Biochemist: The site on Competence damage-inducible protein A mixes acidic and greasy side chains along an exposed strand, with helical residues nearby. How does a binder cover the hydrocarbon without stranding those charges away from water?

The target sequence is MERLIEWAINNNYSISTCESFTGGAFSNALTNVSGSSKAYKGGFVCYSNEFKVDVLKIDIKVIKKYSPVSVEVLTEMLNKTQKILLTDIVIGYTGWAPPLDKKNSDSGLTYYGFKIKDEITIIEYKLEANMDRSHFKTIMIEKLIKQIEKRMI

The starting minibinder is MSTTYRITEVTIRPNRIVALAEFDGRSYVAELTRDASGRYRLSFRETDSDDPVTMPVEFDPEDGRLRDPDGRLLDDGTAPGAARAILDRFPR

Co-folded model of the target and the binder:
Amino acid sequence: MERLIEWAINNNYSISTCESFTGGAFSNALTNVSGSSKAYKGGFVCYSNEFKVDVLKIDIKVIKKYSPVSVEVLTEMLNKTQKILLTDIVIGYTGWAPPLDKKNSDSGLTYYGFKIKDEITIIEYKLEANMDRSHFKTIMIEKLIKQIEKRMI
Amino acid sequence: MSTTYRITEVTIRPNRIVALAEFDGRSYVAELTRDASGRYRLSFRETDSDDPVTMPVEFDPEDGRLRDPDGRLLDDGTAPGAARAILDRFPR
């Protein structure tokens, strides 16, 4: 986390977030770092489809066609958040957190990603074994940090 | 029979879209690039293959679809058609 914030400050990049199941956990991890307000501007917790439609202005047809847990919807979340909050970097999550439902093949499916300037990266992660919901959020934060660090130059 | 690919990773840039997808236990890479002259190329391969199918394509901004140079939509039953189906899901 500190490396991301330092890199953003050194490049004069601003950061925003559009979280879902993480409930603000990524934003909380950002603000735990001293000096994070120099880069972090704020974000959204897009917990409902109505929020995605009414606040982010995502077309409901995209959500119905692809599911709220999809690459297509997370792409829209990242693009719309950047347009509203005018930041260089947007960090986003969508997914179904544990507990797992073995009768549902989509159970545990998540997407996480980020937009840096004009480049979007989105990665799937599917949880295959049950775990504590709070611990799952910690893992998902760590996964995004590892991936965004590969794109820091 | 309709072909459904599960997209596992995507990178979207102004001149390049790359998607990784899974279907029937196999993994694929689809890539759309736009060169400095504004021409598009489509590339598609299985991830464990070194031999991609690559071809020029036309992008129609009116419907957001990819077409061969003769203006025909790429057929889903071919590697170019599968790549078109994957990449049609993303803004350009």

Structural biologist: The structures and outcomes here are all computed, so they are plausible but untested. The binder's first strand pairs with the target's, its Thr8, Val10 and Ile12 making backbone hydrogen bonds to target Glu124, Ile122 and Ile120. Binder Arg6, Arg13 and Arg89 form salt bridges with target Glu124, Glu119 and Glu72, respectively.

Biochemist: What does E9K+R13H+R89E do to the binder?

Structural biologist: It is predicted to bind worse. Lys9 still rests on target Ile123, but His13 trades the salt bridge to target Glu119 for a hydrogen bond, and Glu89 leaves target Glu72. The lost charge pairs probably outweigh new packing on target Tyr66 and Thr75.

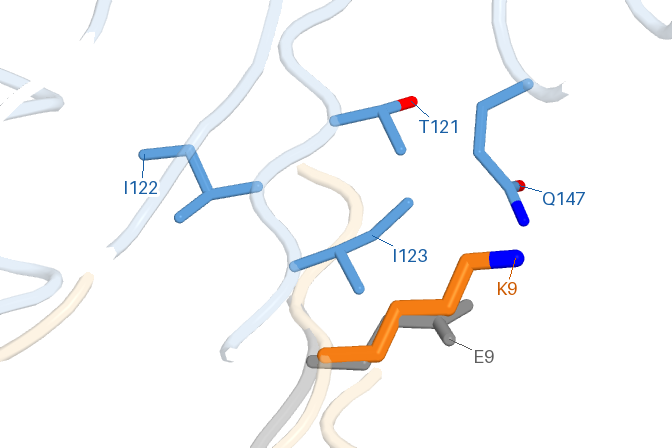
E9K near target Ile122 and Ile123, with the old side chain gray, the new one orange and target residues blue. Only one of the repeated predictions is pictured each time, with dashes for its possible hydrogen bonds; a bond that most other predictions lack is treated as absent in the text.

Biochemist: And E9T+R89F?

Structural biologist: The pair is computed to be unfavorable, and the binder sits differently. Thr9 meets target Ile120 instead of Ile123, while Phe89, unable to pair with target Glu72, lies against target Thr121 and Arg151.

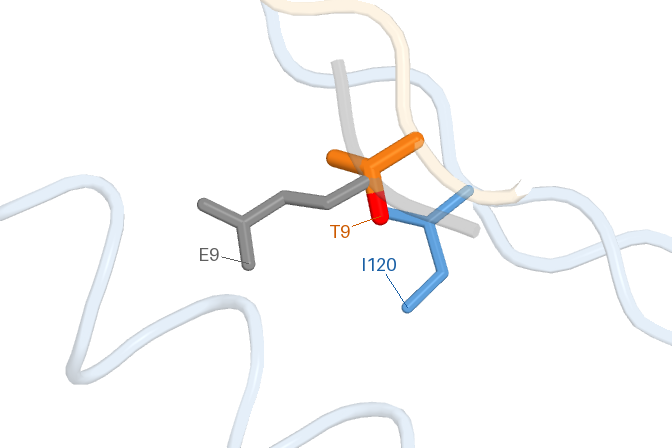
E9T and target Ile120, with the old binder laid onto the new pose.

Biochemist: How does I12K+R13H fare?

Structural biologist: It is predicted to bind far worse, with no reliable placement on the target. Ile12 had packed against target Ile120, a greasy neighbor that probably suits lysine poorly, and histidine is a weaker partner than arginine for target Glu119.

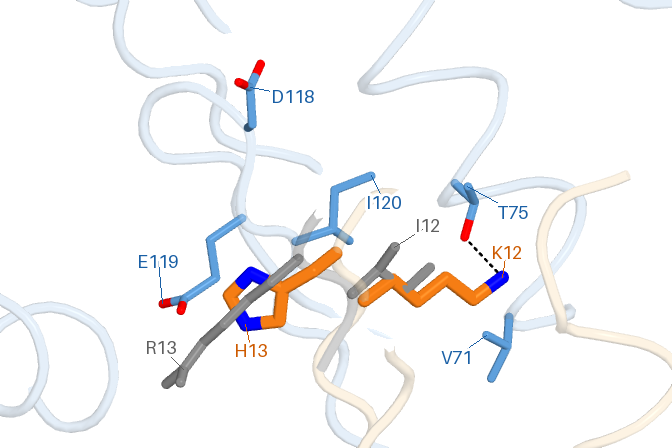
I12K+R13H near target Glu119 and Ile120.

Biochemist: What about I7L+E9L?

Structural biologist: Predicted binding is worse. The binder shifts, position 7 loses its already marginal contacts, and Leu9 only grazes target Ile122, whereas Glu9 packed on Ile123. Binder Thr11 also leaves target Glu119. Extra hydrocarbon does not guarantee extra packing.

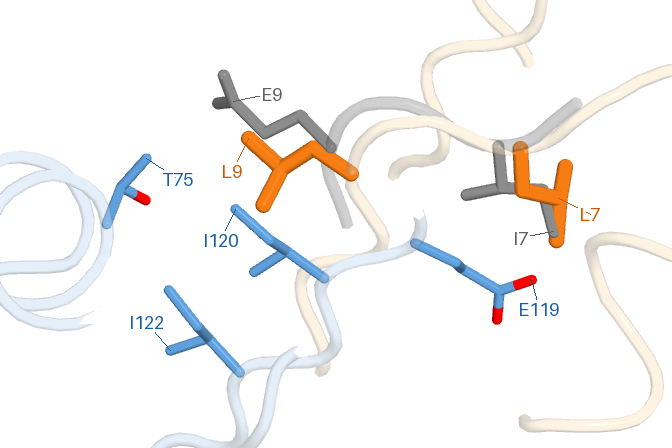
I7L+E9L near target Ile120 and Ile122, with the old binder laid onto the new pose.

Biochemist: What happens with T3D+F59Y+P91V?

Structural biologist: This mutant is predicted to bind better and becomes the best design so far. None of these positions touches the target consistently, before or after, so the contacts leave the gain unexplained.

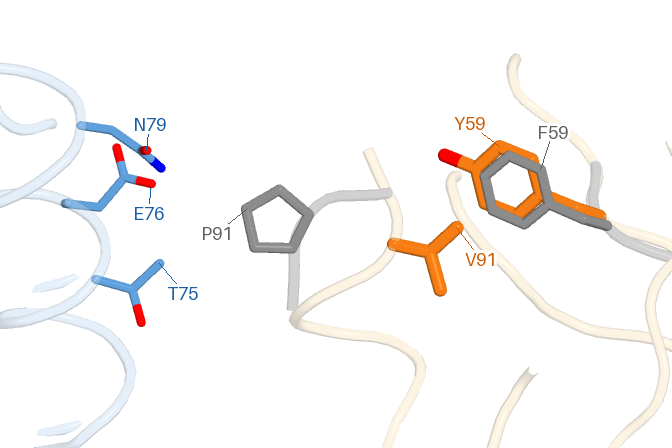
F59Y and P91V, with target Thr75, Glu76 and Asn79.

Biochemist: And adding E9Q+P56E+A82V?

Structural biologist: The combination is computed to be favorable and is carried forward. Gln9 keeps the packing on target Ile123 while shedding a negative charge, which may suit this acidic strand. Positions 56 and 82 stay off the interface. Binder Arg6 gains a hydrogen bond to target Tyr111 and binder Phe90 settles against target Glu72, although binder Arg13 lies near the like charge of target Arg151. No single mutation can take the credit.

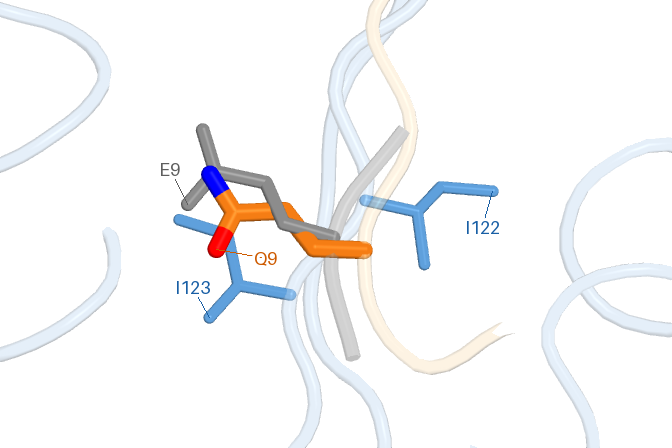
E9Q beside target Ile122 and Ile123.

Biochemist: From there, what does R6Y+I7R+R89M do?

Structural biologist: It is computed to be strongly unfavorable, leaving no trustworthy pose. The arginines that paired with target Glu124 and Glu72 are gone, and a charge replaces Ile7, which in the best design so far touches target Val71. Any of these could contribute.

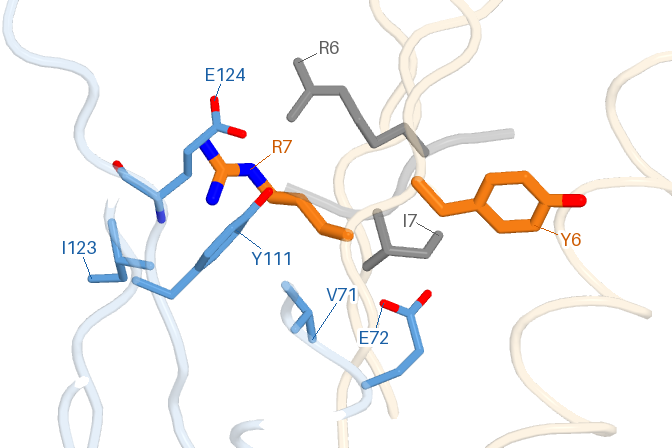
R6Y+I7R near target Val71, Tyr111 and Glu124, with the mutant laid onto the earlier pose.

Biochemist: How about D3N+R6H+R13M?

Structural biologist: That one is predicted to bind worse. Asp3 by now forms a salt bridge with target Lys65, which Asn3 loses. His6 hydrogen-bonds to target Glu124 and Met13 packs on target Glu119, but neither preserves the charge pairing, suggesting that touching these acids is not enough.

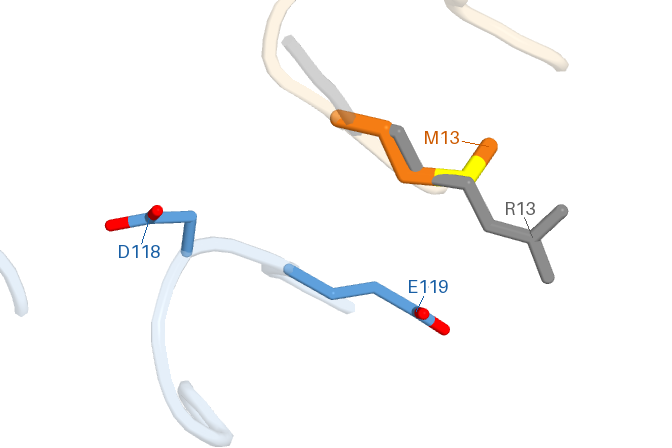
R13M beside target Asp118 and Glu119.

Biochemist: What comes of T8Y+D76E?

Structural biologist: It is predicted to bind better, making it the best design so far. Like threonine, Tyr8 packs on target Glu124 and keeps the backbone hydrogen bond. Glu76 has no lasting contact, and binder Ile7 leaves target Val71. The ring may cover more surface, but the contacts offer no clear explanation.

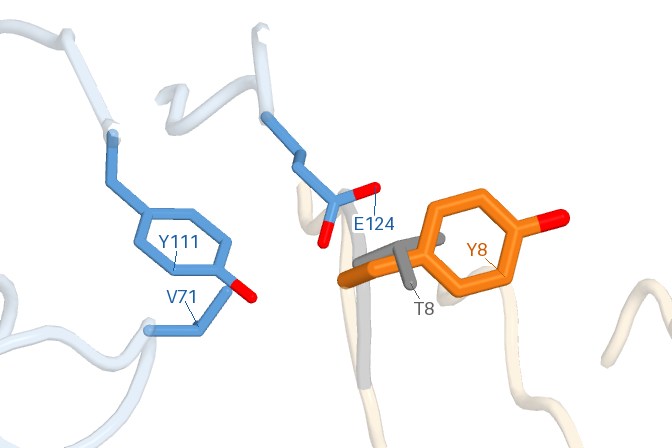
T8Y with target Val71, Tyr111 and Glu124.

Biochemist: And Q9L+I12L+P14G on that background?

Structural biologist: Predicted binding is far worse. The strands pair in another register, with Leu12 bonding to the backbone of target Ile122 and Glu124 instead of Ile120. Leu9 moves onto target Ile120 and Ile122, and Gly14 loses proline's contact with target Asp118. Glycine's flexibility may ease the rearrangement.

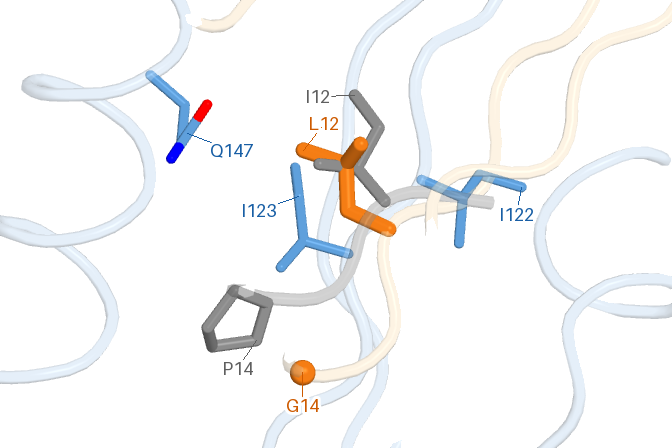
I12L+P14G near target Ile122 and Ile123, with the old binder laid onto the new pose.

Biochemist: What about I12Y+R13K+R89Y?

Structural biologist: This mutant is also predicted to bind far worse, again in a different pose. Tyr12 leaves target Ile120 to pair with Ile122 and Glu124, and hydrogen-bonds to target Arg151. Lys13 moves to target Glu124, and Tyr89 only brushes Arg151. The new contacts apparently cannot repay the lost salt bridges to target Glu119 and Glu72.

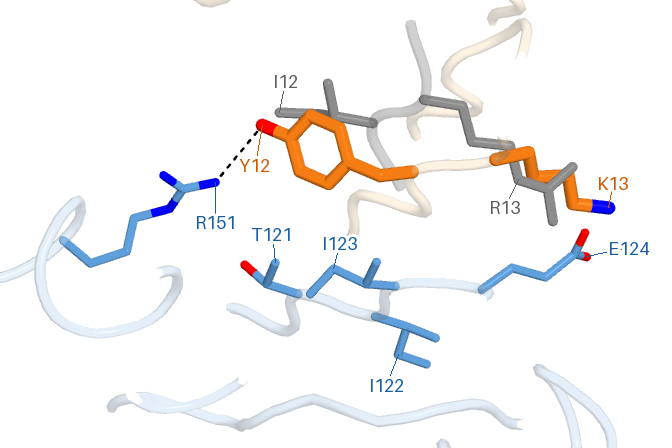
I12Y+R13K near target Ile122, Glu124 and Arg151, with the old binder laid onto the new pose.

Biochemist: How does D3Q+Q9Y+R13K turn out?

Structural biologist: It is computed to be very unfavorable. Tyr9 keeps the contact with target Ile123, but Gln3 loses target Lys65, and Lys13 touches target Glu119 without a salt bridge. Lysine retains the charge, so arginine's reach and forked tip may matter.

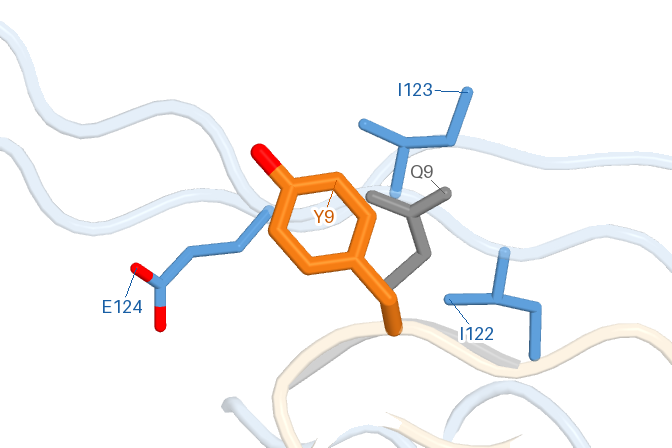
Q9Y with target Ile122, Ile123 and Glu124.

Biochemist: And V10L+F90A?

Structural biologist: The result is a large predicted loss in binding. Leu10 keeps its backbone bond and its contact with target Val71 but stops packing on target Ile122. Ala90 cannot replace the ring that covered target Val71, Glu72 and Thr75. The binder shifts, losing target Lys65 and the hydrogen bond to target Tyr111, perhaps because this packing helps position its polar groups.

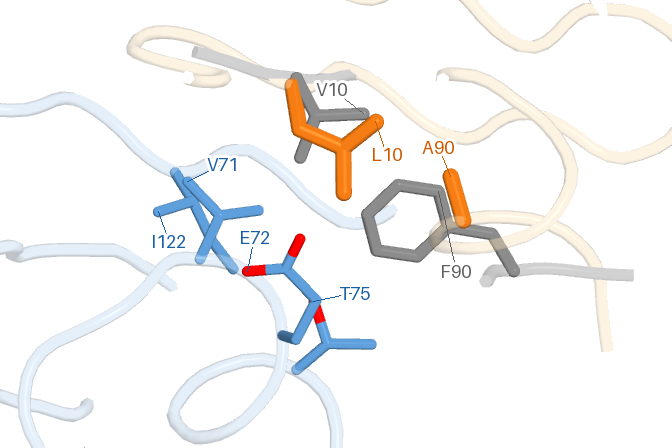
V10L+F90A with target Val71, Glu72, Thr75 and Ile122.

Biochemist: What does Y8L+R13L do?

Structural biologist: It is predicted to bind much worse. Leu8 retains the backbone bond to target Glu124 without packing against it, and Leu13 touches target Glu119 without balancing its charge. Binder Val10 also loses its packing on target Ile122. Backbone pairing alone seems insufficient.

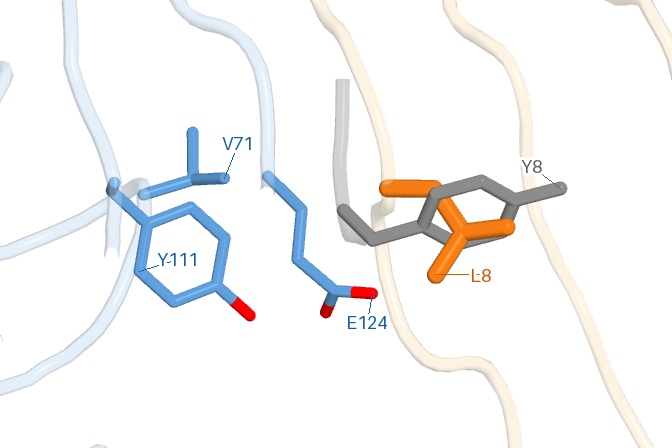
Y8L with target Val71, Tyr111 and Glu124.

Biochemist: What about V10E+F90L?

Structural biologist: These mutations are computed to be highly unfavorable, and no dependable pose emerges. Glutamate would bring a charge to where valine met target Val71 and Ile122, probably at a steep cost in lost hydration. Leucine also offers less surface than Phe90 did.

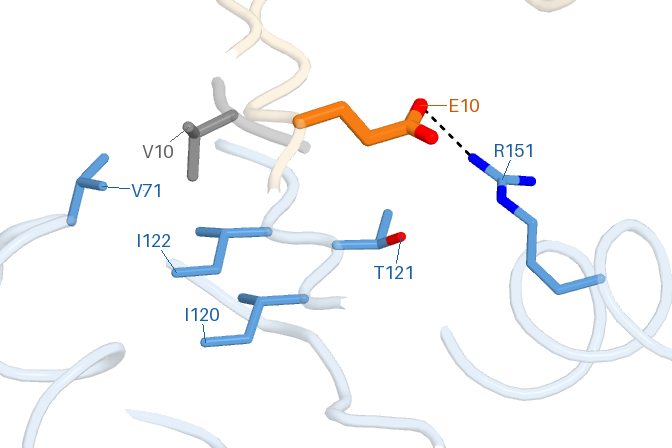
V10E near target Val71, Ile120 and Ile122.

Biochemist: And R13I+P14A+R89W?

Structural biologist: Binding is predicted to be far worse, with the placement uncertain. Neither isoleucine nor tryptophan can form the salt bridges to target Glu119 and Glu72, and the proline that lay against target Asp118 is gone too.

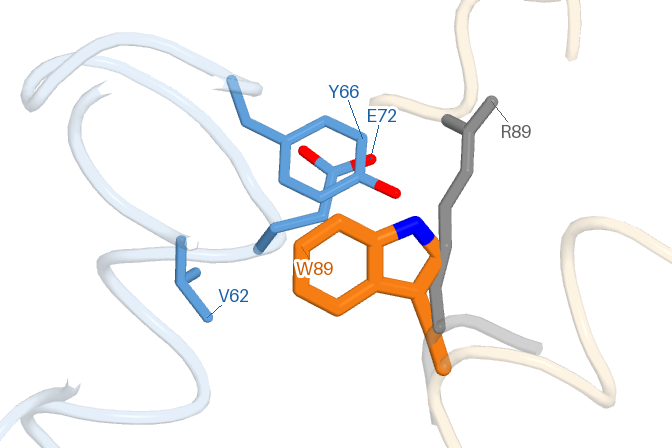
R89W near target Tyr66 and Glu72, with the mutant laid onto the earlier pose.

Biochemist: How does D3Q+I12L fare?

Structural biologist: It is predicted to bind worse. Leu12 preserves both the backbone bond and the packing with target Ile120, so leucine need not change the register. Gln3 gives up the salt bridge to target Lys65, a plausible cause, though binder Phe90 also leaves target Glu72.

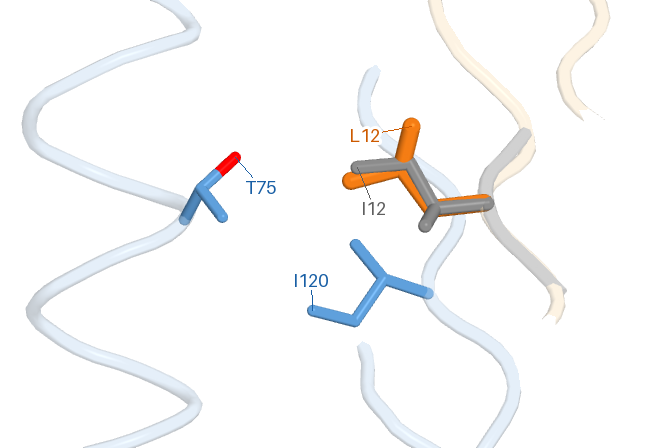
I12L with target Thr75 and Ile120.

Biochemist: What happens with Y8F+V10I+I12F?

Structural biologist: The set is computed to be strongly unfavorable. The backbone bonds survive and Phe12 reaches target Thr75, but Phe8 stops packing on target Glu124, and Ile10 on target Val71 and Ile122. Links to target Lys65 and Tyr111 vanish despite new contacts with target Thr121 and Asp118. The bulkier residues at 10 and 12 may disturb the fit.

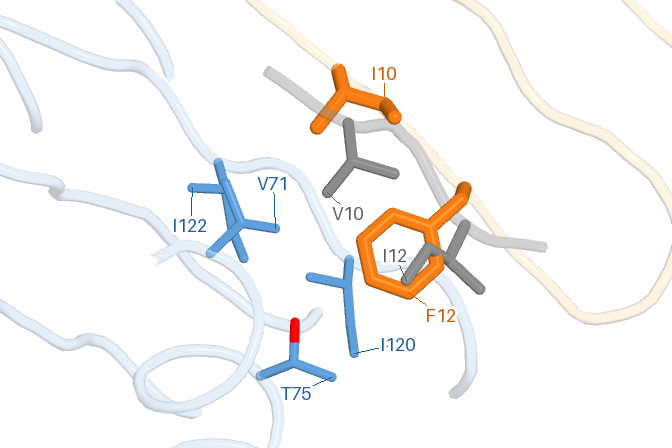
V10I+I12F with target Val71, Thr75, Ile120 and Ile122.

Biochemist: Which design is best overall?

Structural biologist: The one carrying T3D+T8Y+E9Q+P56E+F59Y+D76E+A82V+P91V. It is predicted to bind far better than the start, with a confidently modelled interface.

Its sequence is MSDTYRIYQVTIRPNRIVALAEFDGRSYVAELTRDASGRYRLSFRETDSDDPVTMEVEYDPEDGRLRDPDGRLLDEGTAPGVARAILDRFVR

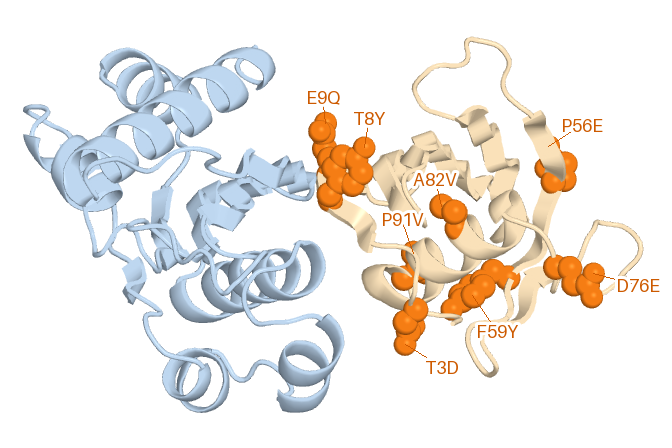
The final complex, with the target pale blue, the binder pale orange and side chains that differ from the start as orange spheres.

Biochemist: So what does this target want from a binder?

Structural biologist: The predictions favor a strand paired through binder positions 8, 10 and 12 with target Glu124, Ile122 and Ile120. They favor tyrosine at 8, compact valine at 10 against target Val71 and Ile122, and isoleucine at 12. Neutral Gln9 lies on target Ile123, Pro14 on target Asp118, and the ring of Phe90 across target Val71, Glu72 and Thr75.

Around that packing, they favor complementary charges: arginines at 6, 13 and 89 for target Glu124, Glu119 and Glu72, and aspartate at 3 for target Lys65. Because mutations always came in groups, each preference is an inference. The predictions argue against removing those charge pairs, putting charge or extra bulk at 10 or 12, shrinking Phe90, or changing the strand's register.